The target was the major outer membrane protein OmpA from Bacteroidales, possibly a single domain of it.

Target sequence: MVVEQPKPAPVVEQPQPKKEVVVEPMKQNIFFAINSAKIQDDQQSKIASLVDYMEKHPAAKVSVTGYADVDTGNPRINSKLSEKRANNVAEALKAKGIAADRIKVDYKGDTVQPYNTPKENRVSICIAE

The site comprised the target's loop residues Ile34, Asn35 and Asp69 to Asn74, a helix bearing Arg76, Ile77 and Lys80, and nearby Asp110, Pro118 and Arg122. A 63-residue minibinder faced it with an N-terminal loop and two helices.

Starting binder sequence: NQEDQPFTEEAIRNMQEMMRILQRTIQQQAQRGDDPEEFRENQQDLQELQRMFRRRMLRRMAQ

Computed backbone of the complex, before any changes:
């Protein structure tokens, strides 16, 4: 008669997940042509990068802030233009599956110039974190 | 106020391009006949840009 004694299994503690790594925010500048809110083809990879970041970090939210350069247009045109630029980026993100409650939209018209050149200020600035 | 900003050669070129693009947009809207509110707004915007451009050019010349 063989008594089978269970060998104590070595409890190999599963590797603990590494302590939460600080995730760097992702910033993308979506640039626009004069008097346009169309997301040009050469800017689409930036949208894809934001989507990838948001999918890899389910708790992340993205802020999208639209701008217009102060050197062209007028305050009324530039307010509307900056709003369209922000909304078009938000719509592109939603179209790629990002939930609307993860997207915060704002726009500044030409009242804030984040960069030093008019070309750079034709922008939607996106910060995901 | 945008009119208080320097009216550089770059700003002049950019504003001229914006007016040209807007003029083309208005012409296309007139041919289609769609969206009459946006058409009126674009016409108002073009008129304001033209007035602003003229004022800024006069101010620059009076330096």
């Amino acid at each position: 008669m063989v008594v089978e004694q269970p060998k104590p299994a070595p409890v190999v503690e599963q590797p603990q997940p590494k302590k939460e790594v600080v995730v760097e925010p992702m910033k993308q500048n979506i640039f626009f042509a004069i008097n346009s809110a169309k997301i040009q083809d050469d800017q689409q990879s930036k949208i894809a990068s934001l989507v990838d970041y948001m999918e890899k970090h389910p708790a992340a939210k993205v802020s999208v802030t639209g701008y217009a350069d102060v050197d062209t247009g007028n305050p009324r045109i530039n307010s509307k233009l900056s709003e369209k630029r922000a909304n078009n980026v938000a719509e592109a993100l939603k179209a790629k599956g990002i939930a609307a409650d993860r997207i915060k939209v704002d726009y500044k018209g030409d009242t804030v110039q984040p960069y030093n050149t008019p070309k750079e200020n034709r922008v939607s600035i996106c910060i995901a974190e | 106020n945008q009119e208080d900003q320097p009216f550089t050669e770059e700003a002049i070129r950019n504003m001229q391009e914006m007016m040209r693009i807007l003029q083309r947009t208005i012409q296309q809207q007139a041919q289609r006949g769609d969206d009459p509110e946006e058409f009126r707004e674009n016409q108002q915007d073009l008129q304001e840009l033209q007035r602003m451009f003229r004022r800024r050019m006069l101010r620059r010349m009076a330096q």

All structures and changes in binding described here were computed, and none was measured.

## Candidate 1: Q2D

Q2D, in the binder's N-terminal loop, was predicted to diminish binding relative to the starting design. Gln2 had rested against the target's Val70 and hydrogen-bonded to Asp110. The variant could not be placed reliably, but a shorter, negative side chain would probably lose that bond and repel Asp110.

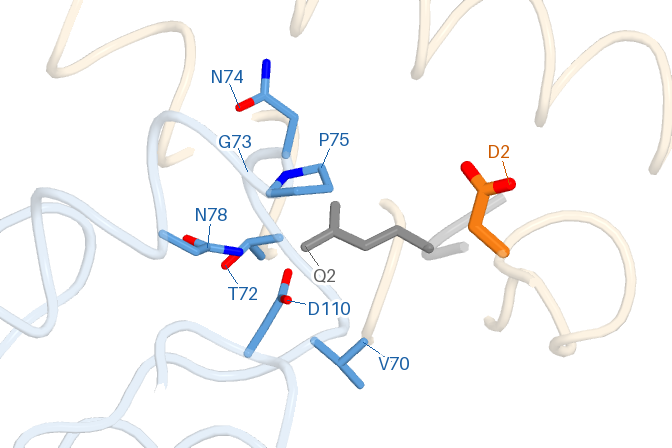
Q2D overlaid on the earlier pose near Val70 and Asp110, with the old side chain gray, the new one orange and target residues blue. Here and below, any dashes link polar atoms that lie close in one sampled model; a bond that most other predictions lack is treated as absent in the text.

## Candidate 2: E10W

E10W, in the first helix, came out behind in the prediction. The binder's Glu10 had made no consistent target contact, and the tryptophan variant had no dependable pose, so contacts did not explain the loss.

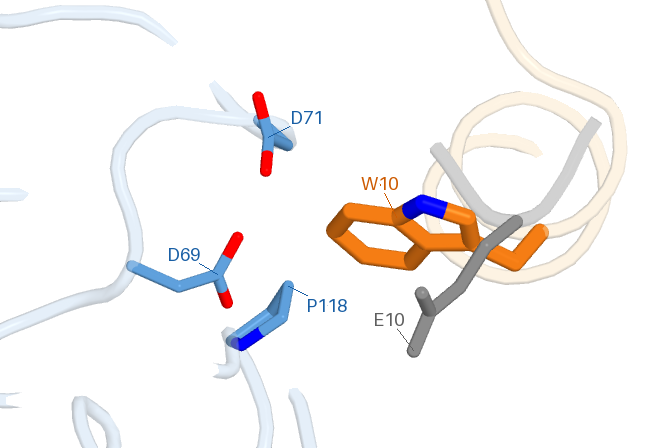
E10W beside the target's Asp69, Asp71 and Pro118.

## Candidate 3: N14F/D45E

The pair N14F/D45E diminished predicted binding. Asn14, in the binder's first helix, had touched the target's Ile34 and Thr72, while Asp45, in the second, had formed a salt bridge with Arg76 and leaned on Ile77. The new complex was uncertain, and the effects of the bulky ring and the longer acid could not be separated.

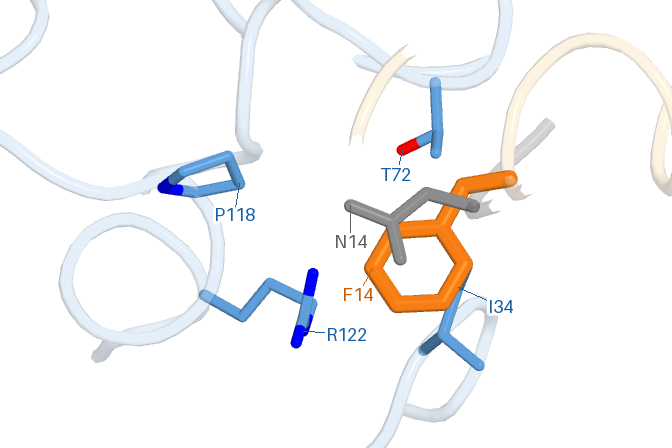
N14F among the target's Ile34, Thr72, Pro118 and Arg122.

## Candidate 4: D45P/R56Q

With D45P/R56Q, both in the second helix, the binder fell behind in the prediction. No trustworthy pose emerged. Proline could not replace Asp45's salt bridge to the target's Arg76 and may have distorted the helix. The binder's Arg56 had only grazed the target's Asp71, though its replacement may also have mattered.

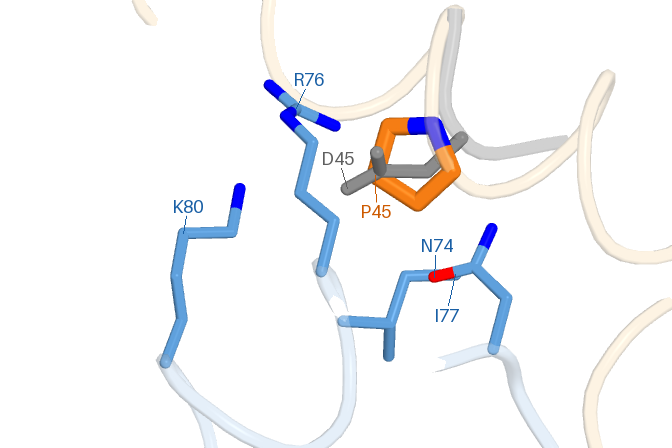
D45P overlaid on the earlier pose, near the target's Arg76, Ile77 and Lys80.

## Candidate 5: E10W/N14Q

E10W/N14Q was predicted to diminish binding. Glutamine kept the amide of the binder's Asn14 but lengthened a side chain that had lain against the target's Ile34 and Thr72. The variant's placement was unreliable, and since E10W had already lost ground alone, the role of N14Q remained unclear.

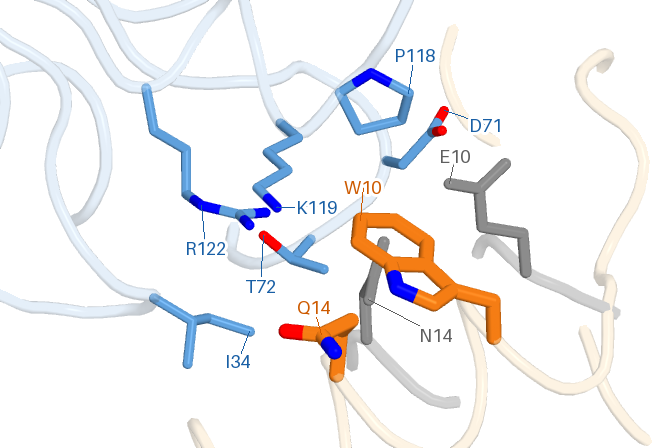
E10W/N14Q near the target's Ile34, Asp71, Thr72 and Pro118.

## Candidate 6: D45F

The prediction put D45F behind the starting design. Phenylalanine removed the binder's charge opposite the target's Arg76, and no convincing complex was found. Any packing the ring could offer the target's Ile77 apparently did not make up for the salt bridge.

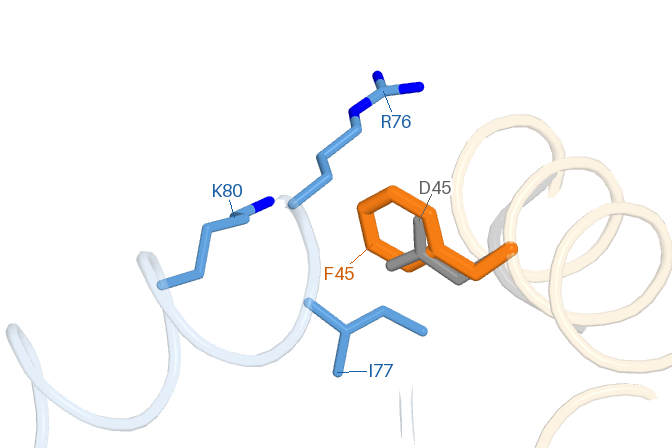
D45F facing the target's Arg76, Ile77 and Lys80.

## Candidate 7: M19L

M19L, in the first helix, was predicted to boost binding greatly and became the best design so far. Neither methionine nor leucine here touched the target consistently, although the binder's Leu49 gained contact with the target's Asn74. Leucine may have steadied the helices or adjusted their packing, but the contacts alone did not explain so large a gain.

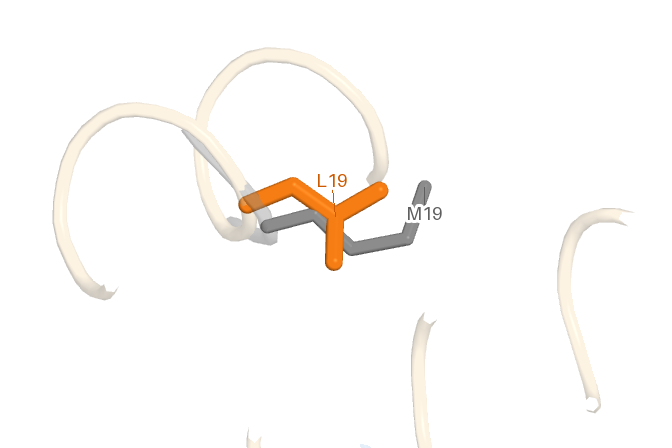
M19L, with no target residue close enough to be drawn.

## Candidate 8: N14D/L49Q

Added to the M19L design, N14D/L49Q came out far behind in the prediction. The binder's Asn14 had met the target's Ile34, and Leu49 had covered Gly73, Asn74 and Ile77. The variant lacked a reliable pose. A new negative charge near the target's Asp71, a polar group against its Ile77, or both could have been responsible.

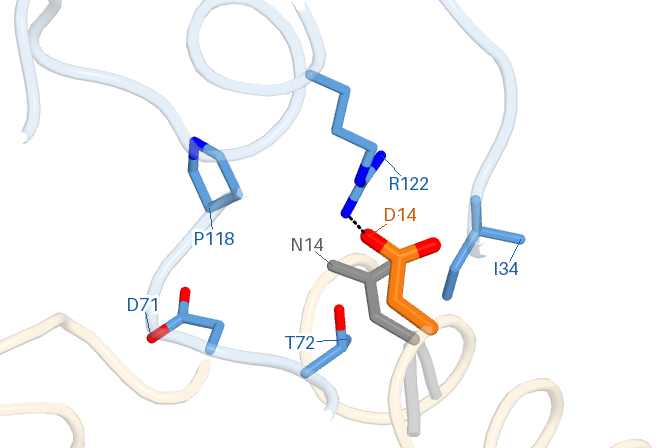
N14D near the target's Ile34, Asp71 and Thr72.

## Candidate 9: M18Q

M18Q boosted predicted binding and was carried forward with M19L. Met18, in the binder's first helix, had lain against the target's Ile34, Asn35, Thr72 and Gly73. Glutamine still packed against the first three and added hydrogen bonds to Asn35 and the Gly73 backbone. An amide of similar reach seemed to suit these polar loops, even though the binder's Met15 and Leu49 lost packing against Thr72 and Asn74, respectively.

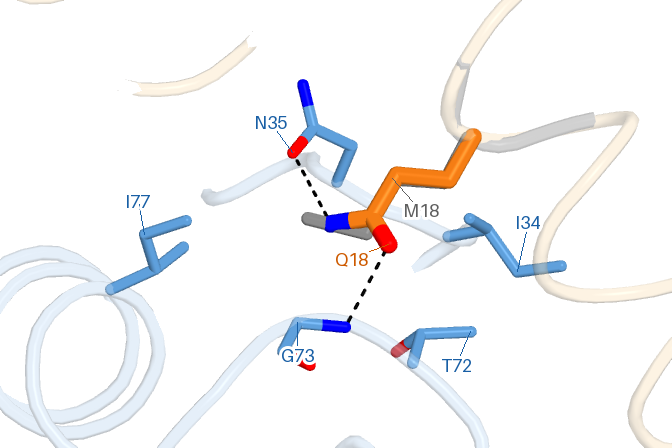
M18Q among the target's Ile34, Asn35, Thr72 and Gly73.

## Candidate 10: E41Y

Predicted binding diminished sharply when E41Y was added to the M19L/M18Q design. Glu41, in the binder's second helix, had only brushed the target's Lys80, and tyrosine found no lasting partner. Longer-range attraction to the target's basic helix may have been lost, since so light a contact hardly accounted for the drop.

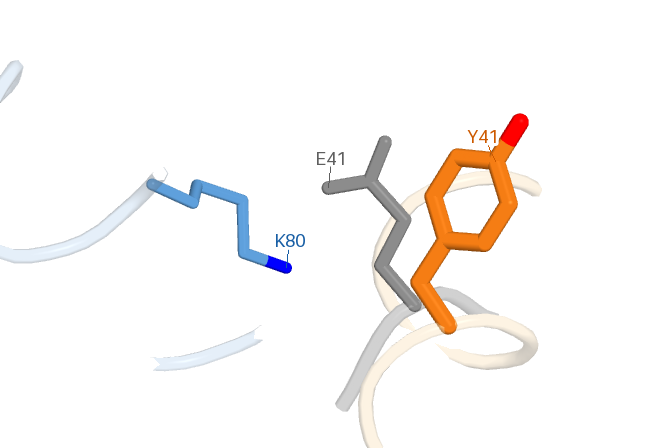
E41Y near the target's Lys80.

## Candidate 11: A11H/N14M

A11H/N14M, both in the first helix, finished far behind the best design so far in the prediction. His11 kept alanine's contact with the target's Asp71 and added a hydrogen bond to its backbone. Met14 touched the target's Asp71 and Pro118 but gave up asparagine's Ile34 contact and hydrogen bond to Asp71. That exchange may have been costly, although neither substitution was tested alone.

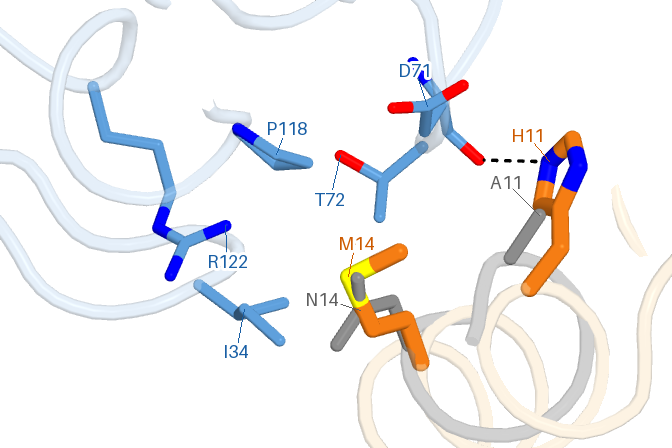
A11H/N14M beside the target's Ile34, Asp71 and Pro118.

## Candidate 12: E48D

E48D left predicted binding about level and was not kept. Glu48, in the binder's second helix, had a hydrogen bond to the target's Asn74 and a salt bridge with Arg76. The shorter aspartate retained only the bridge, suggesting that charge mattered more here than the hydrogen bond.

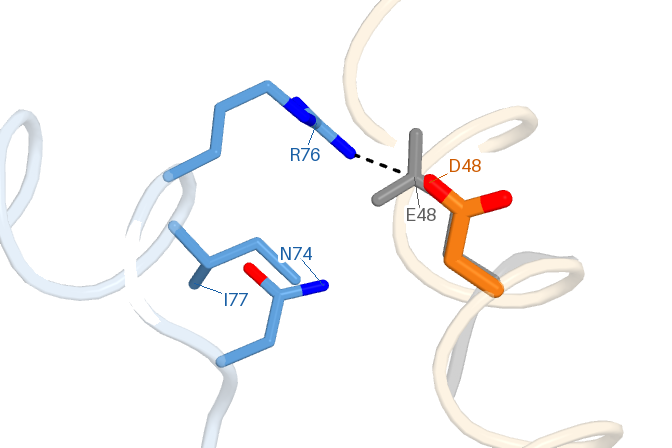
E48D facing the target's Asn74, Arg76 and Ile77.

## Candidate 13: D45W

D45W was predicted to diminish binding severely. By this stage the binder's Asp45 bridged both Arg76 and Lys80 of the target while touching Ile77. The tryptophan variant could not be positioned with confidence, plausibly because a large neutral ring satisfied neither positive charge.

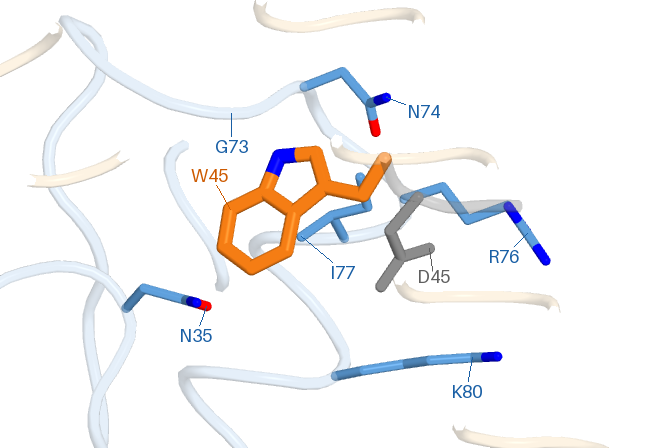
D45W near the target's Arg76, Ile77 and Lys80.

## Candidate 14: M15Y

In the prediction, M15Y came out far behind. Met15, in the binder's first helix, had skimmed the target's Asp71 and Thr72, and tyrosine added only a faint contact with Gly73. The neighboring Asn14 lost its hydrogen bond to the target's Asp71, so the rigid ring may have disturbed how the helix sat on the loop.

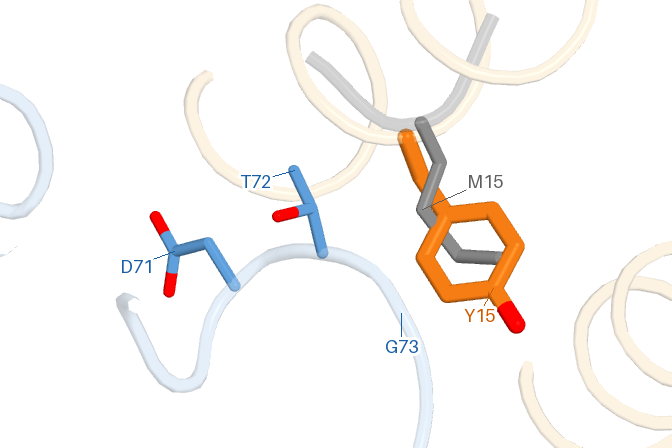
M15Y beside the target's Asp71, Thr72 and Gly73.

## Candidate 15: A11Q/M52L

Together, A11Q/M52L diminished predicted binding. Gln11 preserved alanine's contact with the target's Asp71 and added a hydrogen bond to it. Leu52, in the second helix, grazed the target's Gly73 and Asn74 as methionine had, and the binder's Glu41 gained a salt bridge with Lys80. These seemingly helpful or neutral changes left the result unexplained.

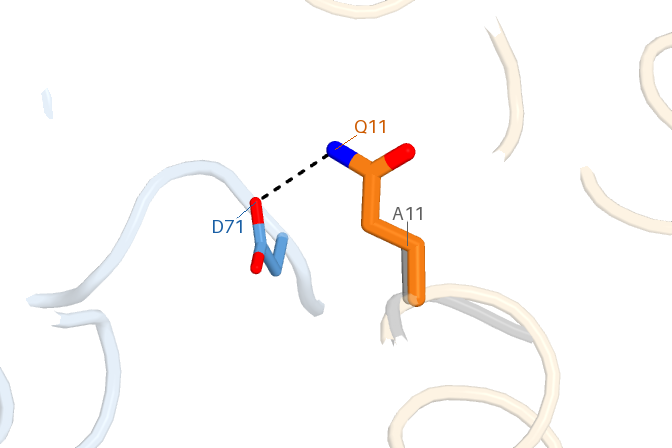
A11Q next to the target's Asp71.

## Candidate 16: Q5L/R51G

Q5L/R51G came out ahead in the prediction and joined M19L/M18Q in the best design so far. In the binder's N-terminal loop, Gln5 had lacked a regular partner, whereas Leu5 settled against the target's Val70. The binder's Leu22 also gained contact with Asn35, while position 51, in the second helix, had no stable target contact before or after. The hydrophobic pairing with Val70 was a plausible cause, but its effect was not separated from that of R51G.

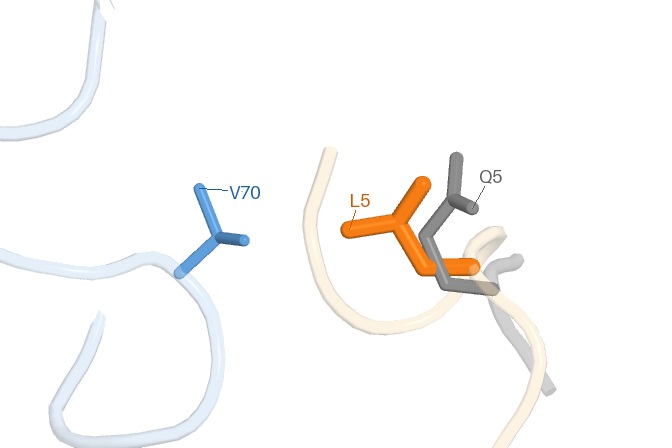
Q5L next to the target's Val70.

## Candidate 17: Q18S

Against this updated design, Q18S was predicted to diminish binding greatly. Serine touched only the target's Thr72, losing glutamine's packing against Ile34 and Asn35 and both its hydrogen bonds. The binder's Met15 regained Thr72, but Leu22 parted from Asn35. Polarity without sufficient reach was apparently not enough.

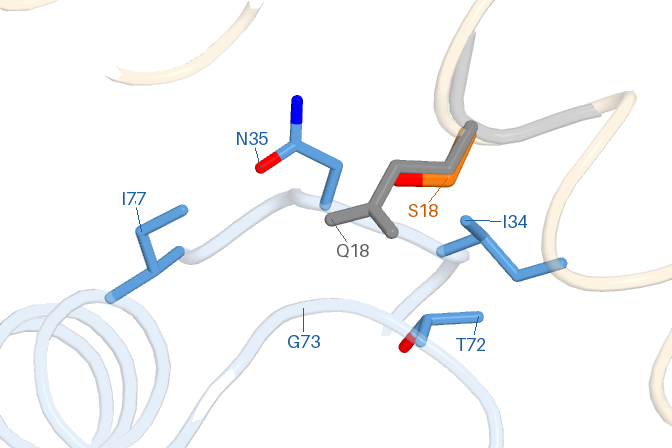
Q18S among the target's Ile34, Asn35, Thr72 and Gly73.

## Candidate 18: E48K

The charge reversal E48K fell behind in the prediction. Glu48's hydrogen bond to the target's Asn74 and salt bridge with Arg76 gave way to a positive charge close to that arginine. The binder's Asp45 also lost its bridge to Arg76, and Gln2 and Leu22 lost contact with Asn74 and Asn35, respectively. Repulsion probably unsettled the surrounding interface.

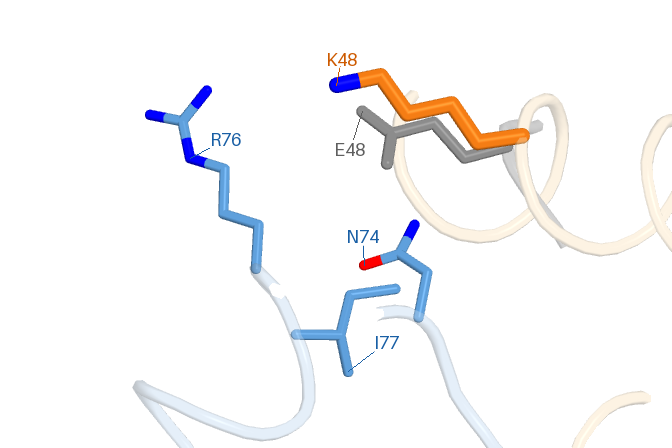
E48K facing the target's Asn74, Arg76 and Ile77.

## Candidate 19: N14K

N14K strongly diminished predicted binding. Lysine still touched the target's Ile34 but, despite its complementary charge, lost asparagine's packing and hydrogen bond with Asp71. The binder's Glu10 and Leu22 also drew away from Pro118 and Asn35, respectively. This position seemed to depend on the fit of a short, neutral amide.

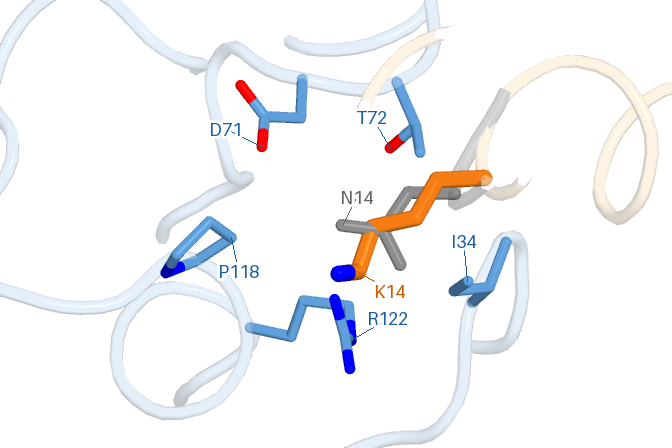
N14K near the target's Ile34, Asp71 and Pro118.

## The final design

The best design overall carried Q5L/M18Q/M19L/R51G. It came out far ahead of the start in the prediction, with a confidently modelled interface.

Final binder sequence: NQEDLPFTEEAIRNMQEQLRILQRTIQQQAQRGDDPEEFRENQQDLQELQGMFRRRMLRRMAQ

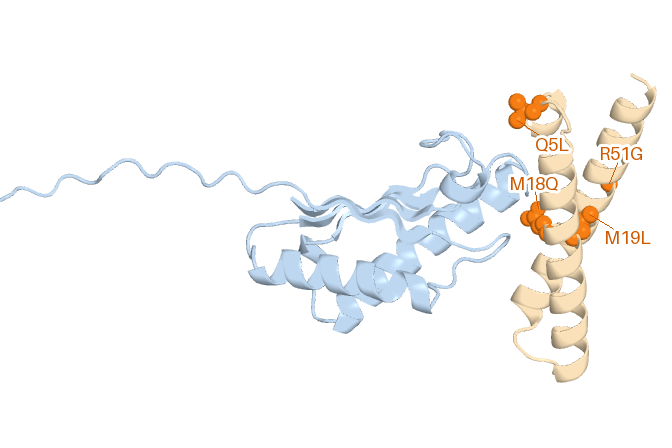
The final complex, with the target pale blue, the binder pale orange and side chains that differ from the start as orange spheres.

## What the predictions favored

Along the target's loops, the predictions favored amides of the right length. The binder's Gln18 hydrogen-bonded to Asn35 and the Gly73 backbone, its Asn14 to Asp71, and its Gln2 to Asp110 and the backbone of Val70, Thr72 and Gly73. Opposite the target's Arg76 and Lys80, they favored acids: Asp45, Glu41, and either glutamate or aspartate at position 48.

Nonpolar side chains completed the interface, with the binder's Leu5 on Val70, Ile21 on Ile34, and Leu49 on Gly73 and Ile77. Leucine was also strongly preferred to methionine at position 19, despite making no steady target contact.

The predictions argued against aromatic rings at binder positions 10, 15, 41 and 45, a side chain as short as serine at 18, and like charges facing the target's Asp110 or Arg76. Every candidate that replaced the binder's Asn14 or enlarged its Ala11 also fell behind, although among those substitutions only N14K was tested alone.